Designing a nanobody against a DUF2218 domain-containing protein

A tryptophan on a helix, flanked by histidines and phenylalanines, marks the site addressed here on a DUF2218 domain-containing protein from Alphaproteobacteria. All structures and binding effects were computed, and none was measured.

Target sequence, possibly one domain of the protein: MSTIAAKVATPNGGKYVRQVCKHWSHKFEVEVEGDTGKVHFPSAVTTMAGDEEGIAIEITGEDKATLERLTEVVANHIDRFAFREGSLNYEWSWQ

Starting nanobody: EVQLVESGGGLVQAGGSLRLSCVASGIGIELSILAWYRQPPGNERDWVATIVLDMVAYADSVKGRFTVSRDNAKNTLYLQMNSLEPEDTATYYCWDDFYEIWGQGTLVTVSS

Numbering is sequential along each chain rather than by an antibody scheme. The starting nanobody touched the target with all three binding loops, CDR1, CDR2 and CDR3. Each step mutated the baseline, the best nanobody so far, and was compared with it.

1. With p.Asp54Gly + p.Asp97Asn, the nanobody was expected to be a weaker binder. In CDR2, Gly54 lost a marginal contact with target Thr66. In CDR3, Asn97 kept the aspartate's hydrogen bonds to target His23 and Trp24 and added one to His77, but no longer lay against Lys27. Lost charge or a looser CDR2 may have outweighed the gain.

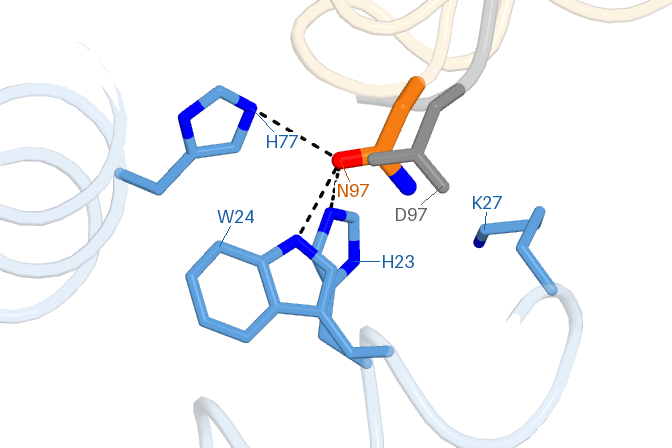
p.Asp97Asn near target His23, Trp24, Lys27 and His77, with the old side chain gray, the new one orange and target residues blue. Here and below, any dashes link polar atoms that lie close in one sampled model; some don't hold up in repeat predictions, and the text doesn't count them.

2. The pair p.Leu53Phe + p.Phe98Asn gave what was expected to be a much weaker binder. Leu53 in CDR2 had rested on target Arg69, Leu70 and Val73, and Phe98 in CDR3 on His77 and Arg80. The variant could not be placed reliably, so crowding at 53 and lost nonpolar surface at 98 remained conjectures.

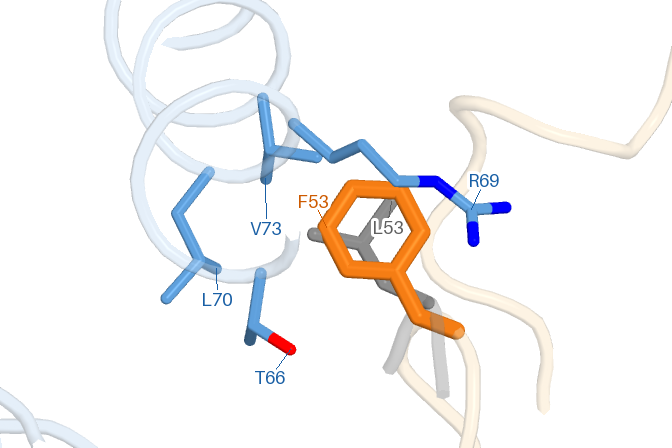
p.Leu53Phe near target Thr66, Arg69, Leu70 and Val73.

3. After p.Val52Ser + p.Glu100Lys, much weaker binding was expected. Val52 in CDR2 had met target Phe28 and Phe41, while Glu100 in CDR3 had grazed His23 and Lys27. No dependable complex emerged. Plausibly, serine suited the aromatic rings poorly, and the new lysine repelled target Lys27.

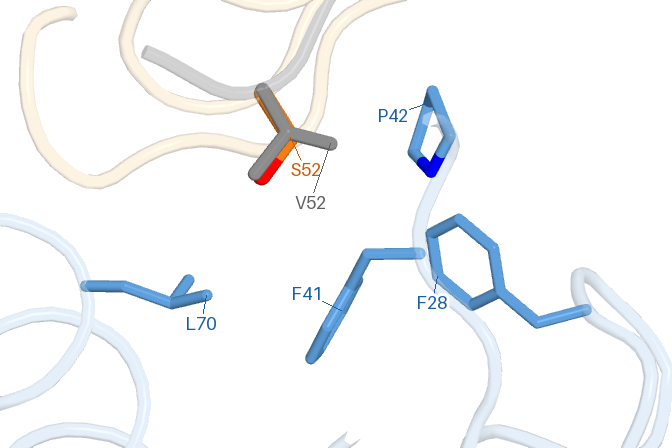
p.Val52Ser, overlaid on the baseline pose, near target Phe28, Phe41, Pro42 and Leu70.

4. The variant p.Tyr99Trp + p.Glu100Arg was expected to be a weaker binder. Its position on the target was uncertain. Tyr99 in CDR3 had made no lasting contact, so the old contacts explained little, although Glu100 had again become positive near target Lys27.

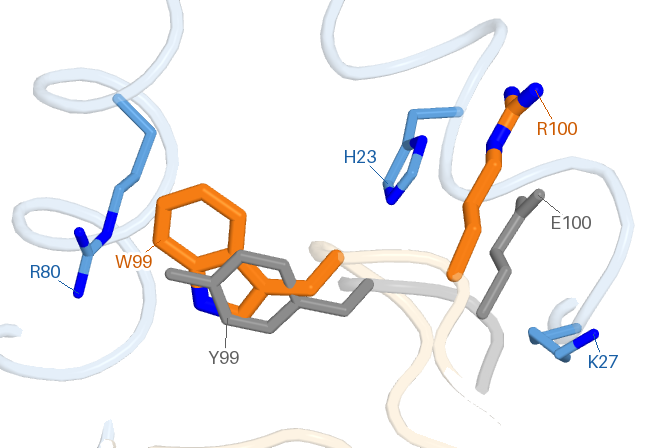
p.Tyr99Trp + p.Glu100Arg with target His23, Lys27 and Arg80.

5. Combining p.Leu31Arg + p.Asp97His was expected to make a much weaker binder. Leu31 in CDR1 had lain against target Glu72 and Val73, and Asp97 had hydrogen-bonded to His23 and Trp24. Either bulkier replacement might have disrupted that fit, but no trustworthy pose was available to show it.

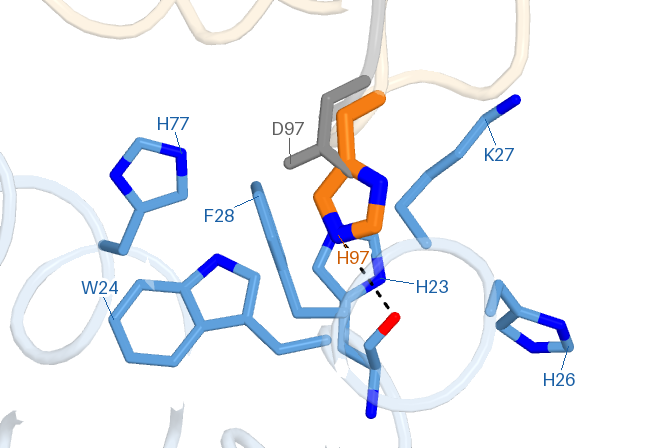
p.Asp97His near target His23, Trp24, Lys27 and His77.

6. With p.Glu30Asp + p.Phe98Met, the nanobody was expected to be a stronger binder, and it became the baseline. The shorter Asp30 in CDR1 kept the salt bridge to target Arg69 while giving up packing against it. Met98 retained target His77 and Arg80 and also reached Asn76. A flexible chain may have followed this helix better than a rigid ring, though neither mutation was tested alone.

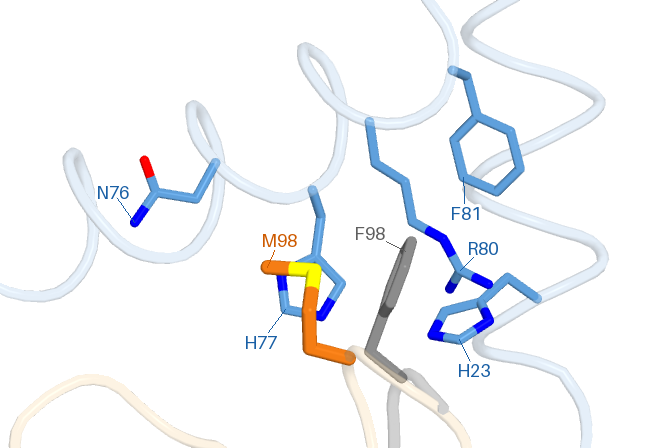
p.Phe98Met near target Asn76, His77 and Arg80.

7. A much weaker binder was expected from p.Met98Phe + p.Tyr99Asp. The restored Phe98 lost target Asn76, and Asp99 only brushed Arg80. Nanobody Glu100 also lost the salt bridge it made to target Lys27 in this baseline. The result fitted a preference for methionine over phenylalanine, but Asp99 could have contributed.

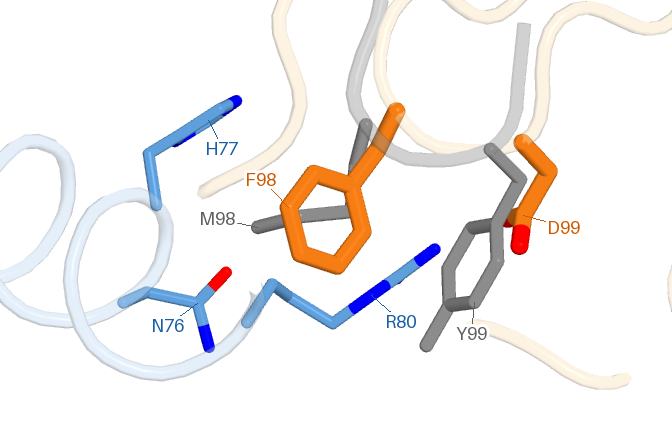
p.Met98Phe + p.Tyr99Asp with target Asn76, His77 and Arg80.

8. For p.Leu53Phe + p.Met98Leu, the expectation was a much weaker binder. Leu53 had sat on target Arg69, Leu70 and Val73, and Met98 along Asn76, His77 and Arg80, but the variant had no reliable placement. Sharing Phe53 with step 2, it hinted that an aromatic ring fitted poorly there.

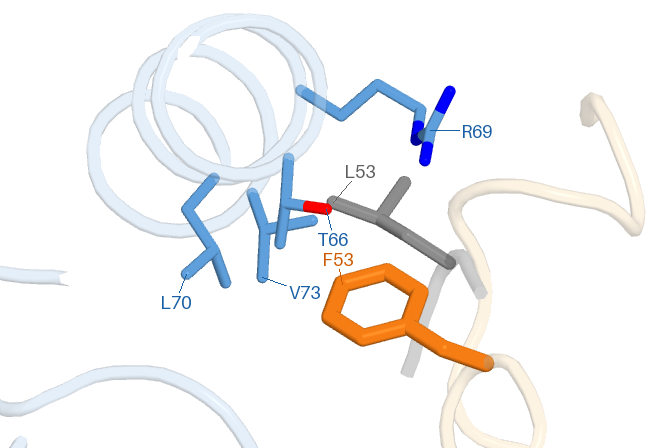
p.Leu53Phe near target Thr66, Arg69, Leu70 and Val73.

9. The pair p.Val52Ile + p.Trp95Tyr was expected to yield a stronger binder and was carried forward as the baseline. Ile52 kept target Phe41 and Pro42 and traded Phe28 for Leu70. Tyr95 in CDR3 leaned on target Lys27 as tryptophan had. Nanobody Met55 gained contact with target Phe41, while Met98 stopped packing against Arg80. Isoleucine's extra carbon may have filled the hydrophobic patch better, but the credit could not be divided.

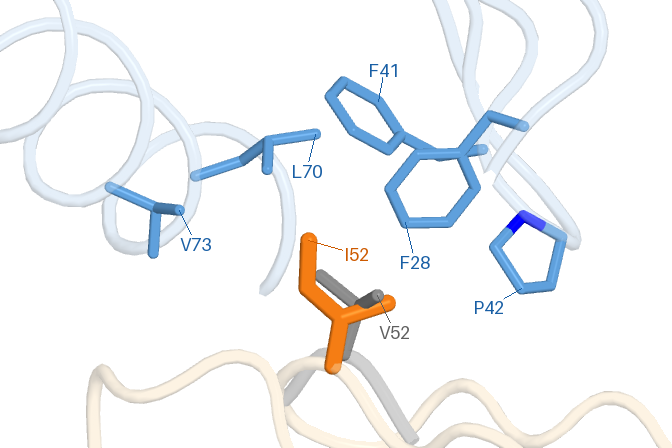
p.Val52Ile near target Phe28, Phe41, Pro42, Leu70 and Val73.

10. With p.Ile33Leu + p.Ile52Val, a much weaker binder was expected. In CDR1, Leu33 kept target Trp24 and Phe28 and gained Lys27, but lost Val73 and His77. Val52 gave up target Pro42 and Leu70 for Phe28 and Val73, and nanobody Asp54 lost a hydrogen bond to target Thr66. Since both mutations preserved hydrophobicity, shape probably mattered.

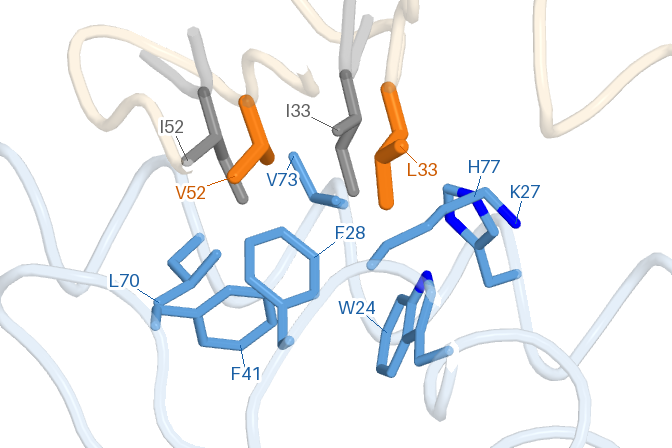
p.Ile33Leu + p.Ile52Val with target Trp24, Phe28, Phe41, Leu70, Val73 and His77.

11. The variant p.Ile33Met + p.Leu53Asp was expected to be a much weaker binder. Ile33 had nestled among target Trp24, Phe28, Val73 and His77, and Leu53 against Arg69, Leu70 and Val73. No convincing complex formed in the model. Burying aspartate beside nonpolar residues may have been costly, even with target Arg69 nearby.

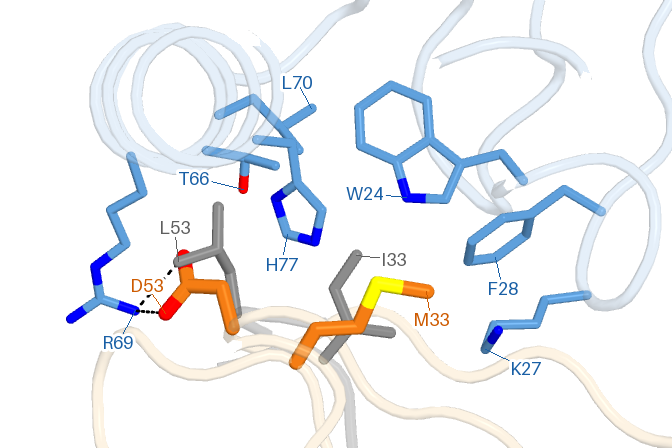
p.Ile33Met + p.Leu53Asp with target Trp24, Phe28, Arg69, Leu70 and His77.

12. Much weaker binding was expected from p.Leu31Asn + p.Asp97Val. Asn31 only skimmed target Glu72 and Val73, where leucine had sat firmly. Val97 kept a backbone hydrogen bond to target His23. However, it lost the side-chain bonds to His23, Trp24 and His77 and the salt bridge to Lys27 that aspartate made in this baseline. Both losses probably counted.

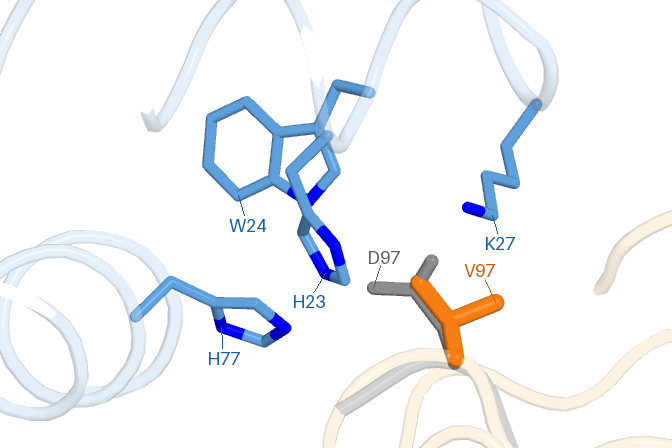
p.Asp97Val near target His23, Trp24, Lys27 and His77.

13. Introducing p.Leu53Thr + p.Asp97Ile gave a design expected to be a much weaker binder. Its pose was unresolved. Threonine offered less nonpolar surface to target Leu70 and Val73, and isoleucine's side chain could not reproduce the polar bonds of Asp97, so either might have been responsible.

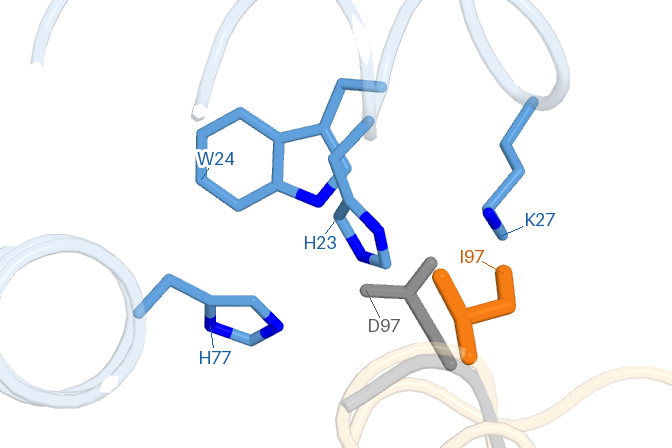
p.Asp97Ile, overlaid on the baseline pose, near target His23, Trp24, Lys27 and His77.

14. With p.Leu53Ser + p.Ala57Tyr, the nanobody was expected to be a much weaker binder. Ser53 exchanged leucine's contacts with target Arg69, Leu70 and Val73 for a hydrogen bond to the Thr66 backbone. Tyr57 in CDR2 rested on target Pro42, which alanine had scarcely reached, and nanobody Asp54 gained a salt bridge to target Arg69. These additions apparently did not replace the lost hydrophobic contact.

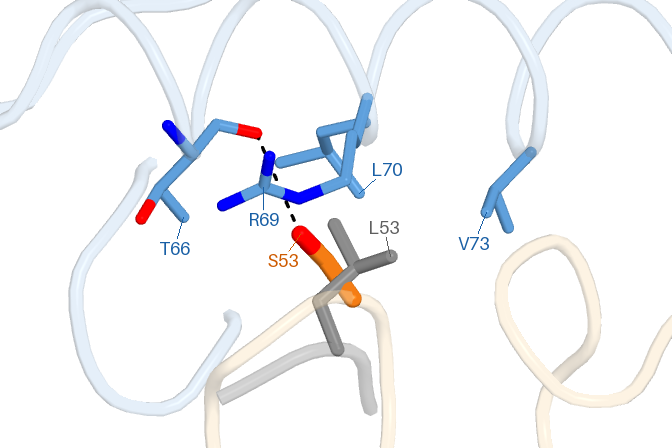
p.Leu53Ser near target Thr66, Arg69, Leu70 and Val73.

15. A much weaker binder was the expectation for p.Ile52Ala + p.Leu53Val. Ala52 lost target Pro42 and Leu70 and hardly reached Phe41. Val53 kept target Arg69 and Leu70 but swapped Val73 for Thr66. Shrinking both neighbors probably left the hydrophobic patch underfilled.

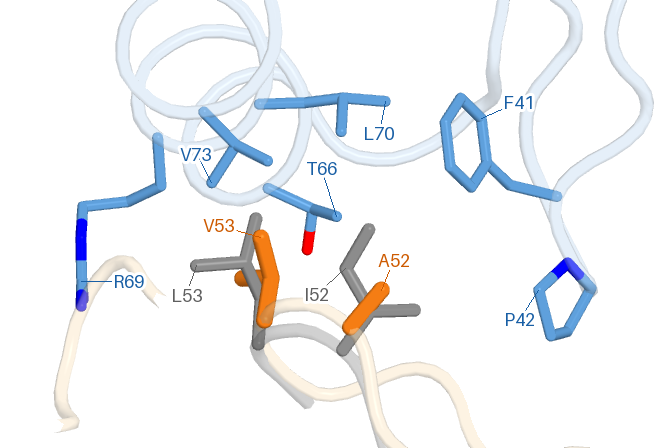
p.Ile52Ala + p.Leu53Val with target Phe41, Pro42, Thr66, Arg69, Leu70 and Val73.

16. The pair p.Leu53Val + p.Met98Gln was expected to bind about as well as the baseline, which was retained. Val53 made the same contacts as in step 15. Gln98 preserved methionine's contacts with target Asn76 and His77 and its backbone hydrogen bond to Arg80, adding another to His77. This pointed to Ala52 as the main cost in step 15, unless Gln98 was offsetting a penalty from Val53.

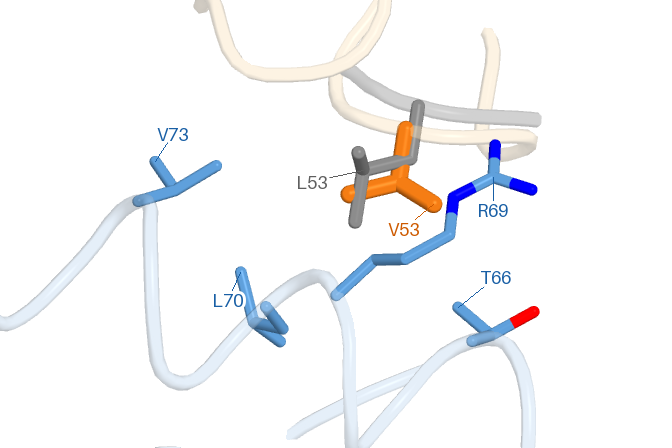
p.Leu53Val near target Thr66, Arg69, Leu70 and Val73.

The best design came from step 9 and carried p.Glu30Asp + p.Val52Ile + p.Trp95Tyr + p.Phe98Met. It was expected to be a much stronger binder than the starting nanobody, with moderate confidence in the modelled interface.

Final nanobody: EVQLVESGGGLVQAGGSLRLSCVASGIGIDLSILAWYRQPPGNERDWVATIILDMVAYADSVKGRFTVSRDNAKNTLYLQMNSLEPEDTATYYCYDDMYEIWGQGTLVTVSS

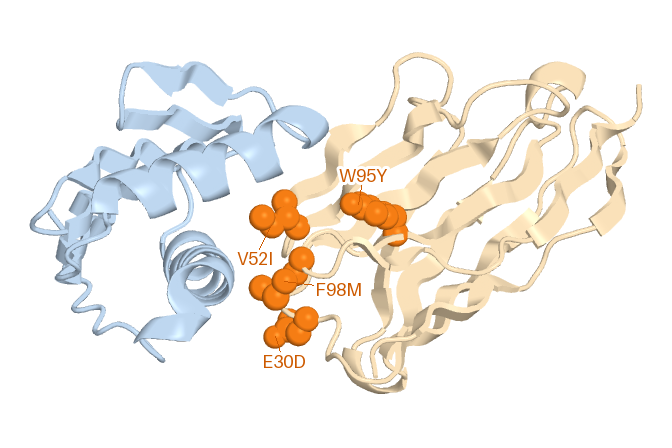
The final complex, with the target pale blue, the nanobody pale orange and side chains differing from the start as orange spheres.

Because mutations came in pairs, preferences at single positions remained inferences. The predictions favored an aliphatic core on the nanobody: Ile33 against target Trp24, Phe28, Val73 and His77, Ile52 against Phe41, Pro42 and Leu70, and leucine, or perhaps valine, at 53 against Arg69 and Leu70. Nanobody Leu31 and Met55 bordered this core, on target Val73 and the Pro42 loop respectively.

In CDR3, they favored Asp97 bonding to target His23, Trp24 and His77, with Tyr95 and an acidic Glu100 beside target Lys27. Position 98 appeared to suit a flexible, unbranched chain, methionine or possibly glutamine, along target Asn76 and His77. The predictions argued against small residues at nanobody position 52, polar or aromatic ones at 53, positive charge at 100, and replacing Leu31, Ile33 or Asp97 with any of the residues tried.